Designing a minibinder for Rickettsia polypeptide deformylase

How does a small protein hold on to a surface that mixes polar backbone, greasy side chains and scattered charges? Each polar group it buries gives up water and needs a new partner, and each greasy patch needs a matching shape. Our 68-residue binder faces this problem on polypeptide deformylase from Rickettsia. Every structure and outcome here is a computer prediction, and nothing is measured at the bench.

The target: MPKTIWINPSYKPTDITKHEDYEGCFSVENATGPVARFKKIHYHAYDINGHQIQGITEGFLARVIQHEINHLNGKVFLDYVAPEKIMTKEQYLEKRQKVMEQENIKS

The starting binder: QSIYILMARFPDPNPGAALSEEERERLRRLLELMSEDPTPEEIAEAERIREEMYERYGLVAVMPGVPQ

The predicted pose of the binder on its target:
Amino acid sequence: MPKTIWINPSYKPTDITKHEDYEGCFSVENATGPVARFKKIHYHAYDINGHQIQGITEGFLARVIQHEINHLNGKVFLDYVAPEKIMTKEQYLEKRQKVMEQENIKS
Amino acid sequence: QSIYILMARFPDPNPGAALSEEERERLRRLLELMSEDPTPEEIAEAERIREEMYERYGLVAVMPGVPQ
Repeated sequence: MPKTIWINPSYKPTDITKHEDYEGCFSVENATGPVARFKKIHYHAYDINGHQIQGITEGFLARVIQHEINHLNGKVFLDYVAPEKIMTKEQYLEKRQKVMEQENIKS
Repeated sequence: QSIYILMARFPDPNPGAALSEEERERLRRLLELMSEDPTPEEIAEAERIREEMYERYGLVAVMPGVPQ
């Protein structure tokens, strides 16, 4: 996807289906946690010249759009993570490693 | 693949056409500074531009996080 500028962006879900995945922010706090986002969304914005940008997307791009629009509106991903599930990226990697080890032991 | 969408909130409900040329230039510069591996100087410049736009124009701009 080319580099683009979206002004006054918004989104709404196409349906209530959500998918949970870990999110983080490179420039903020080295934190991560699981966030449920809508799987598929309609989005709307304006380009730098005032022309409309709109469409339907799903999956990772839909997650990114929701993450960034909410951030623009003063909501960071941490606002959507259960407090007990917030962790550092190092803690996340350690947890992932322990889960993999447990699966190997069971086999 | 990296996703580079610079998102900004403009106070005017009819954005884009109401942006000054200086505001457009600052947004274009922020977009240019988006890269997979920015230098410390590029990071500092992007931060300075975002702070300046908020303080001067009330424009809120965010850069996407790293794709992961």

Each round makes changes to the baseline, the best binder so far, and they carry forward only if the prediction improves.

1. Is this binder improved by p.Leu6Asn, p.Phe10Met and p.Leu27Phe? It appears not; predicted binding worsens greatly. Binder Leu6 pairs its backbone with target Thr4 and Trp6 and rests against target Ile5, whereas the variant cannot be placed reliably. Polar asparagine may suit that greasy neighbour poorly, though any of the changes could be responsible.

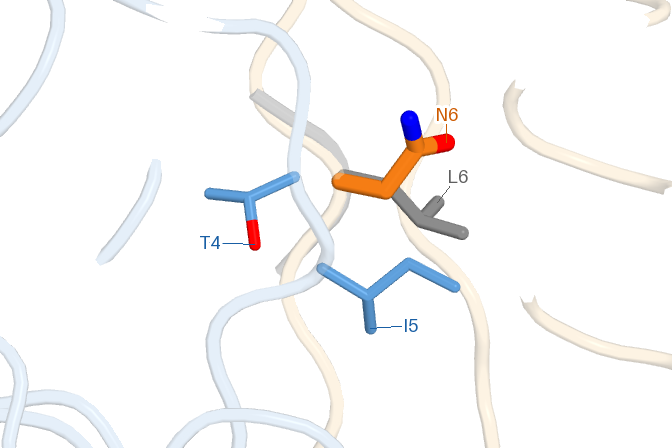
The p.Leu6Asn change beside target Thr4 and Ile5, with the old side chain gray, the new one orange and target residues blue. These views use one predicted model apiece and draw its polar contacts as dashes; the text follows the consensus of the predictions, so the two can differ.

2. Can you tell me whether p.Ile3Glu, p.Ile5Val, p.Met7Val and p.Gly65Asp are predicted to improve on the baseline? No, a large step backward, with no dependable arrangement. Binder Ile3 lies against target Phe60, Leu61 and Val64, and binder Gly65 hydrogen-bonds through its backbone to target Glu68. Acids beside grease and another acid are plausibly costly.

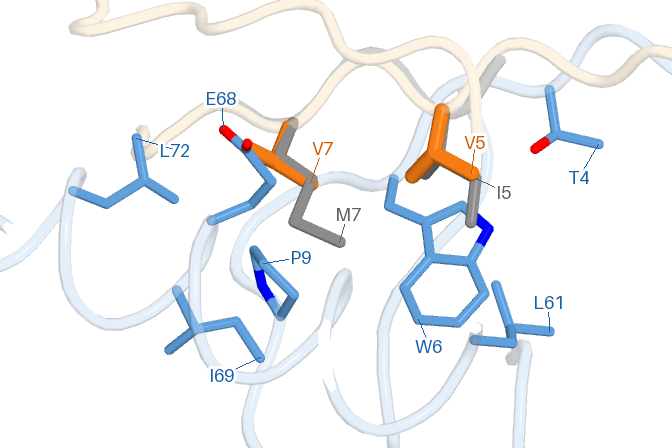
The p.Met7Val and p.Ile5Val changes, with target Trp6, Pro9, Glu68 and Ile69.

3. Would p.Ala8Leu, p.Glu32Asp and p.Glu36Gly make binding weaker or stronger? Stronger, by prediction, so all are kept. Binder Leu8 retains alanine's backbone bonds to target Trp6 and Asn8 and adds contact with target Ile5. Binder Asp32 forms a salt bridge with target Lys3, which glutamate only grazes. Either gain could matter; binder position 36 makes no lasting contact.

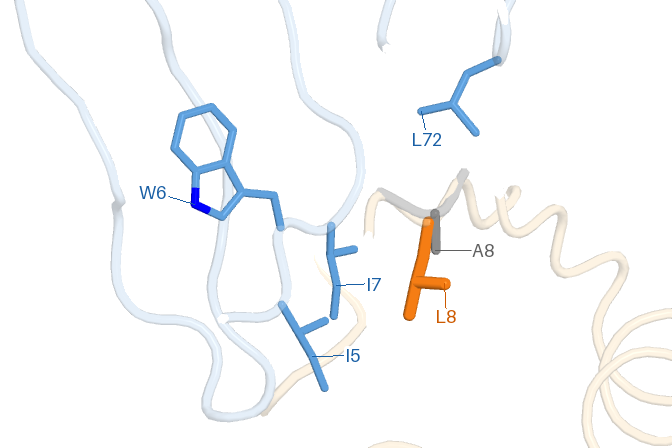
The p.Ala8Leu change, with target Ile5, Trp6, Ile7 and Leu72.

4. Is the new baseline improved by p.Leu27Met, p.Leu31Val and p.Pro64Ala? It appears not; predicted binding is about the same, so the baseline stands. Binder Leu31 covers target Lys3, Thr4 and Ile5, while the shorter valine reaches only Ile5. Binder Ala64, however, settles against target Glu68, so gains and losses may cancel.

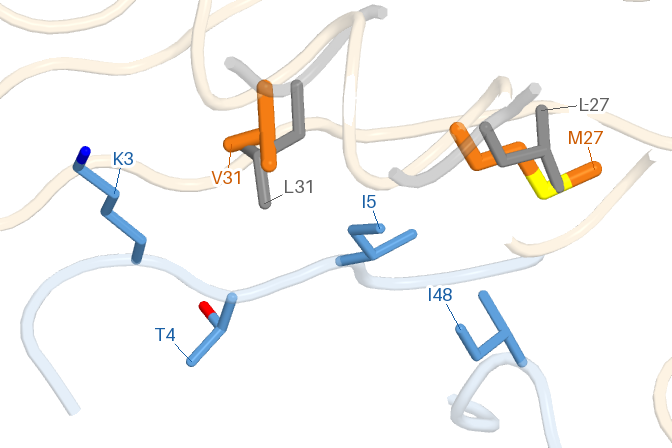
The p.Leu31Val and p.Leu27Met changes, with target Lys3, Thr4, Ile5 and Ile48.

5. Would you expect p.Ile3Val, p.Leu6His, p.Gly16Ser and p.Leu27Tyr to be an improvement? No, the prediction is a long step backward, and no convincing complex emerges. Binder Leu6 contacts target Ile5, and binder Leu27 brushes it. More polar rings may fit badly there.

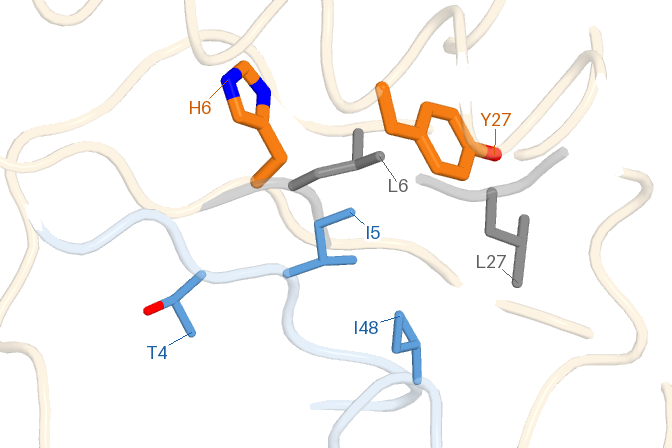
The p.Leu6His and p.Leu27Tyr changes, with target Thr4, Ile5 and Ile48.

6. With p.Arg24Lys, p.Tyr54Ala and p.Pro64Val, is binding weaker or stronger? Stronger, as modelled, and this becomes the baseline. Binder Val64 leans on target Glu68, which proline hardly reaches, and binder Tyr4 gains a backbone bond to target Pro2. Binder Lys24 still contacts target Ile48 and Asn49 but loses arginine's bond to the Ile48 backbone. Binder position 54 stays off the target, and the credit cannot be divided.

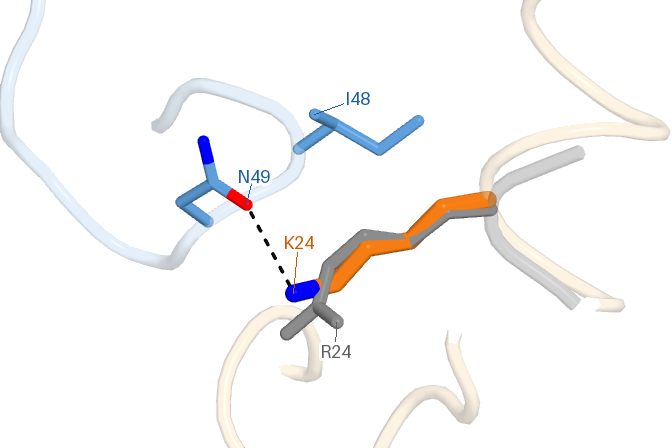
The p.Arg24Lys change, with target Ile48 and Asn49.

7. Is the binder improved by p.Ile5Leu, p.Leu8Tyr and p.Asn14Asp? It appears not; computed binding falls sharply. In the baseline, binder Ile5 touches target Trp6, binder Leu8 touches target Ile5, and binder Asn14 bonds to the backbone of target Gly50. The variant has no trustworthy placement, so crowding by tyrosine is only a guess.

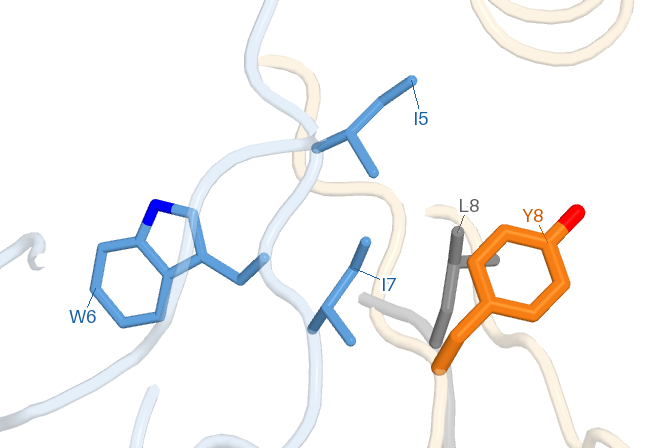
The p.Leu8Tyr change, with target Ile5, Trp6 and Ile7.

8. Are p.Leu6Phe, p.Leu8Arg, p.Arg9Asn and p.Lys24Arg predicted to beat the baseline? No, they are a major setback and leave the docking uncertain. Binder Leu6 and Leu8 both cover target Ile5, and binder Arg9 lies on target Leu72. Adding bulk and charge may disrupt this strand's fit.

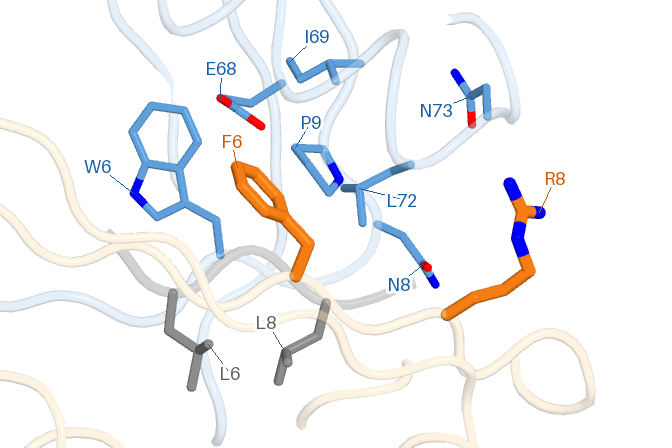
The p.Leu8Arg and p.Leu6Phe changes laid onto the earlier design's pose, with target Trp6, Asn8, Glu68 and Leu72.

9. Would p.Ile3Leu, p.Tyr4Glu and p.Met7Leu weaken binding or strengthen it? Weaken it, the prediction says. Binder Met7 nestles among target Trp6, Pro9, Ile65, Glu68 and Ile69; leucine keeps only Trp6 and Glu68, perhaps because its branched chain cannot reach as far. Binder Glu4 also loses tyrosine's contact with target Lys3 and backbone bond to target Pro2.

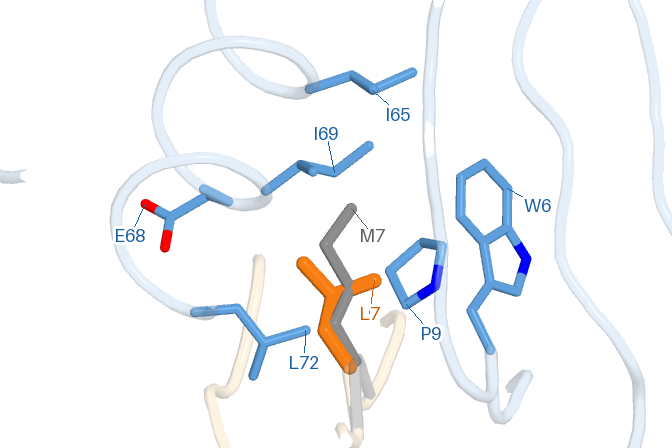
The p.Met7Leu change, with target Trp6, Pro9, Ile65, Glu68 and Ile69.

10. Is the binder improved by p.Ser2Tyr, p.Arg9Lys, p.Gly16Ala and p.Val62Thr? It appears so in the prediction, and all carry forward. Binder Lys9 and Thr62 stay against target Leu72 while adding hydrogen bonds to target Asn73 and Glu68, respectively. Threonine offers valine's shape with a hydroxyl, which plausibly suits this mixed surface. Binder Ala16 now rests on target Asn49, while binder position 2 remains marginal.

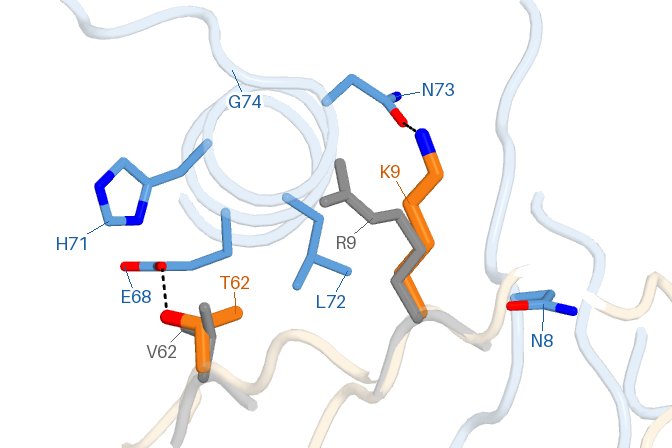
The p.Arg9Lys and p.Val62Thr changes, with target Glu68, Leu72 and Asn73.

11. Can you tell me whether p.Leu8Asp, p.Phe10Val, p.Arg28Lys and p.Ser35Ala are a predicted improvement? No, a large step backward. The binder shifts: its Asp8 lies by target Leu72, without leucine's contact with target Ile5 or backbone bonds to target Trp6 and Asn8. The other changed positions keep their partners, making aspartate, a charged and poor strand former, the likeliest cause.

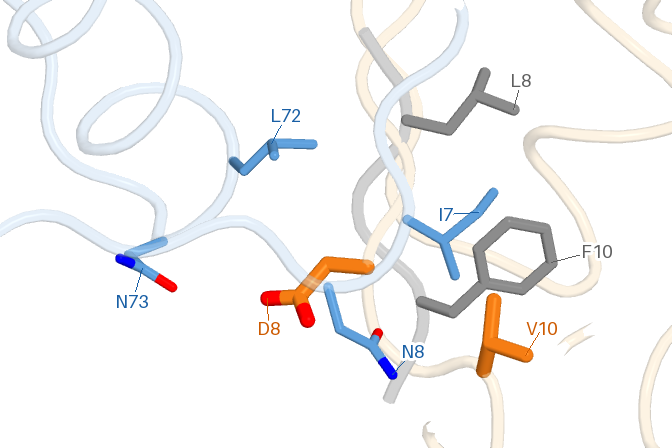
The p.Leu8Asp and p.Phe10Val changes, with the old binder laid onto the new pose, beside target Ile7, Asn8 and Leu72.

12. Would a variant with p.Ile5Ser, p.Ser35Tyr and p.Thr62His bind more weakly or more strongly? Far more weakly, as computed. Binder Ser5 gives up target Trp6 for target Met1 and Pro2, and binder His62 lacks threonine's bond to target Glu68. Binder Tyr4 loses its backbone pairing too, suggesting that the strand's start slips.

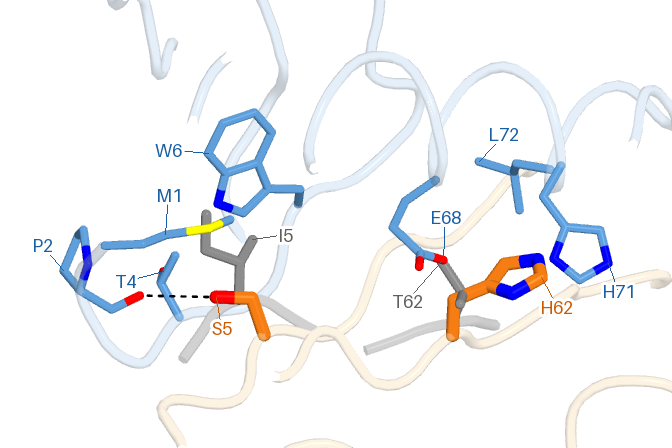
The p.Thr62His and p.Ile5Ser changes, with target Met1, Pro2, Trp6, Glu68 and Leu72.

13. Do p.Tyr2Glu, p.Pro13Asp, p.Asp32Glu and p.Glu55Arg improve the binder? It appears not; predicted binding worsens. Binder Glu32 preserves the salt bridge to target Lys3, but binder Asp13 loses proline's backbone bond to target Asn8. Proline's rigidity may help position that loop.

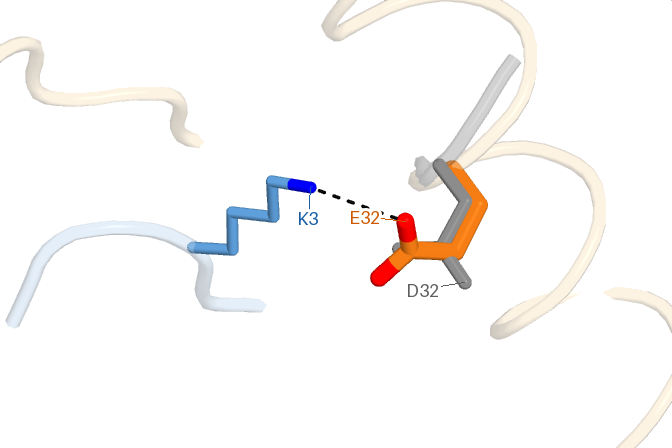
The p.Asp32Glu change, with target Lys3.

14. Should we expect p.Phe10Met, p.Lys24Leu, p.Leu31Phe and p.Met63Arg to surpass the baseline? No, the prediction is much worse. Binder Leu24 cannot make lysine's hydrogen bond to target Asn49. Binder Met10 and Phe31 keep the old partners, yet binder Met7 loses target Ile65 and binder Leu8 loses target Ile5. Perhaps the bulkier Phe31 nudges the strand.

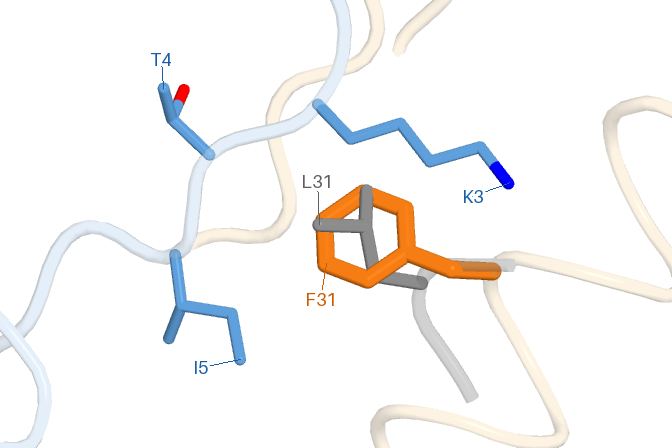
The p.Leu31Phe change, with target Lys3, Thr4 and Ile5.

15. Is binding weaker or stronger with p.Ile5Pro, p.Ala16Gly and p.Val66Leu? Much weaker, by prediction. Binder Pro5 still touches target Trp6, but binder Tyr4 loses its backbone bonds to target Pro2 and Thr4, plausibly because proline distorts strands. Binder Leu66 also gives up valine's hold on target Phe60 and Val64.

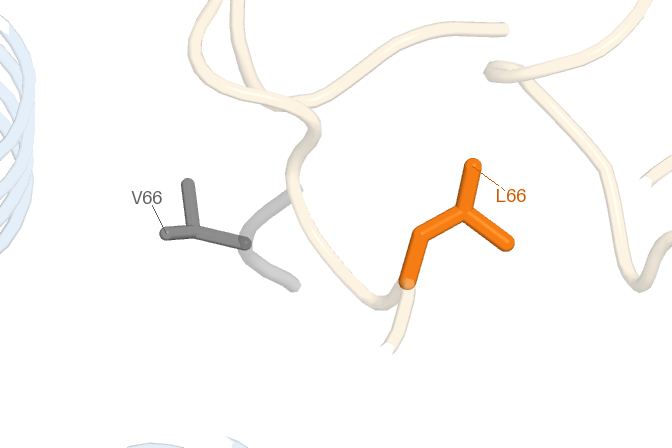
The p.Val66Leu change, with the old binder laid onto the new pose and no target residue near enough to draw.

16. Is the binder improved by p.Asp12Leu, p.Leu19Gly and p.Arg28Lys? It appears not; modelled binding drops steeply. Binder position 12 loses its backbone bond to target Asn8, and position 19 its faint touch on target Ile7 and Ile48, while binder Lys28 stays on Ile48. These modest losses do not explain so large a fall.

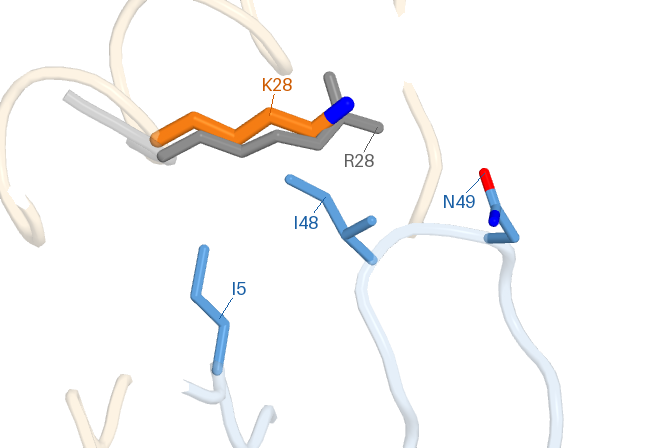
The p.Arg28Lys change, with target Ile5, Ile48 and Asn49.

17. Are p.Leu6Phe, p.Phe10Trp, p.Ala16Leu and p.Ala61Pro predicted to be an advance? No, a severe setback, with no credible bound position. Binder Leu6, Phe10 and Ala16 sit against target Ile5, Ile7 and Asn49, respectively. Enlarging them may overfill the interface, and proline may disturb the binder's second strand.

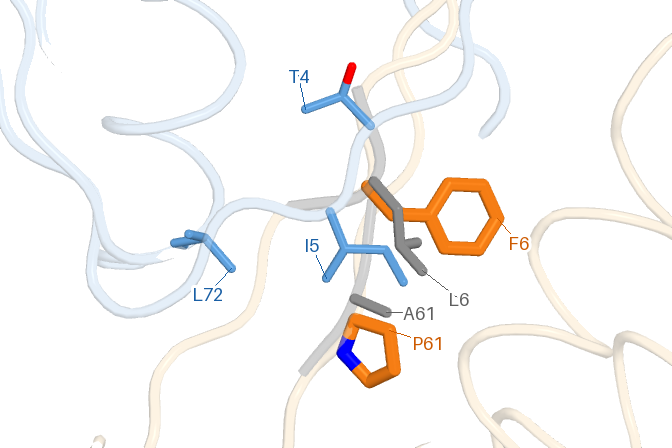
The p.Leu6Phe and p.Ala61Pro changes, with target Thr4, Ile5 and Leu72.

18. Would p.Ile5Val, p.Lys9Arg and p.Asn14Trp give weaker binding or stronger? Far weaker, as modelled. Yet binder Val5 keeps target Trp6, binder Arg9 adds a bond to the backbone of target Leu72, and binder Trp14 adds contact with target Ile7. Binder Tyr4 does lose target Lys3, but the contacts leave this result largely unexplained.

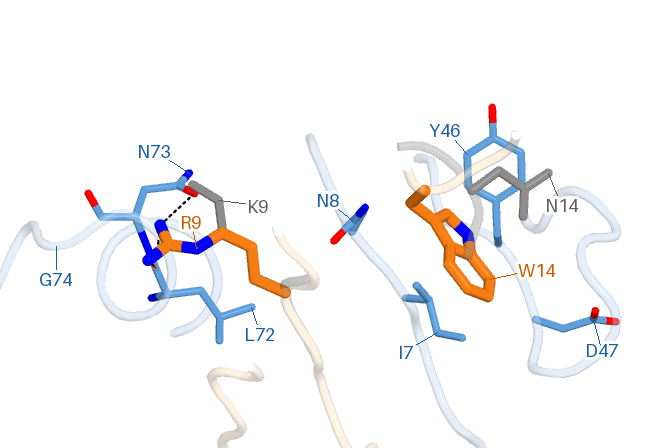
The p.Lys9Arg and p.Asn14Trp changes, with target Ile7, Tyr46, Leu72 and Asn73.

19. Is the binder improved by p.Met7Val, p.Asp32Glu and p.Met63Phe? It appears not; predicted binding worsens. Binder Val7 touches target Pro9 and Leu72 but loses methionine's contacts with target Trp6, Ile65, Glu68 and Ile69. Binder Glu32 retains the bridge to target Lys3, so valine's short reach seems the likelier cause.

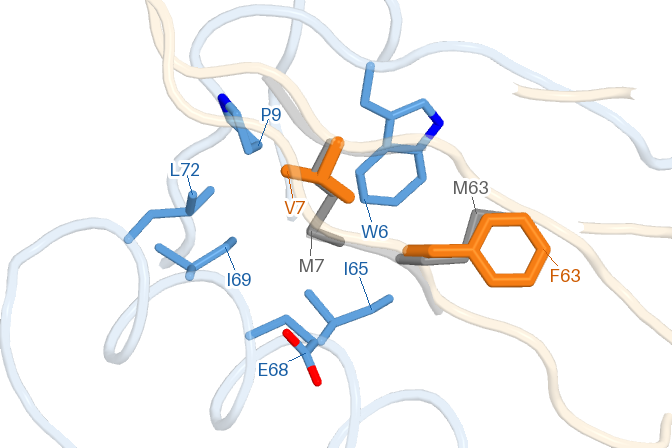
The p.Met7Val and p.Met63Phe changes, with target Trp6, Pro9, Ile65, Glu68 and Leu72.

The best design is that of round 10, which also carries the changes of rounds 3 and 6. It is predicted to bind far better than the start, with a confidently modelled interface.

Its sequence: QYIYILMLKFPDPNPAAALSEEEKERLRRLLDLMSGDPTPEEIAEAERIREEMAERYGLVATMVGVPQ

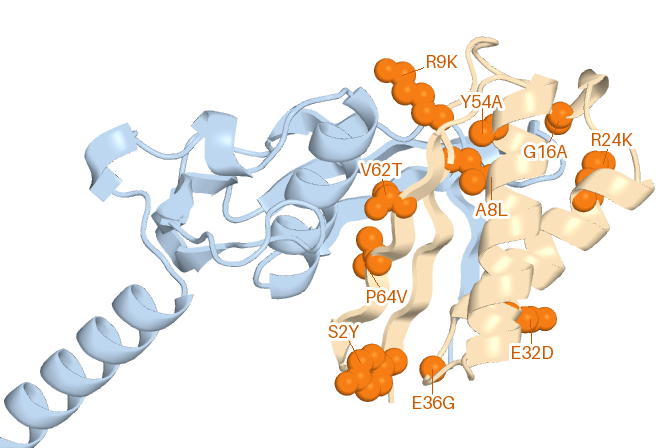
The final complex, with the target pale blue, the binder pale orange and side chains that differ from the start as orange spheres.

So what does this target want? Because the changes come in groups, each preference is an inference. The predictions favor a binder strand whose Tyr4, Leu6 and Leu8 pair with the target backbone between Pro2 and Asn8. On that strand they favor leucines at 6 and 8 over target Ile5, isoleucine at 5 against target Trp6, and a long, flexible methionine at 7 reaching the target helix at Ile65, Glu68 and Ile69.

Around this core, they favor matched polar partners: binder Lys9 with target Asn73, binder Thr62 with target Glu68, binder Lys24 with target Asn49, and binder Asp32 with target Lys3. They also favor a binder loop whose backbone at Phe10, Asp12 and Pro13 meets target Asn8, leucine at binder position 31 over the target strand, and compact valines at binder positions 64 and 66 against the target helix.

What should we avoid? The predictions go against variants with polar, charged or aromatic residues at binder positions 6 and 8, shorter branched residues at 7, replacements for binder Ile5, or new prolines in the strands. They also warn that extra contacts alone do not ensure better predicted binding.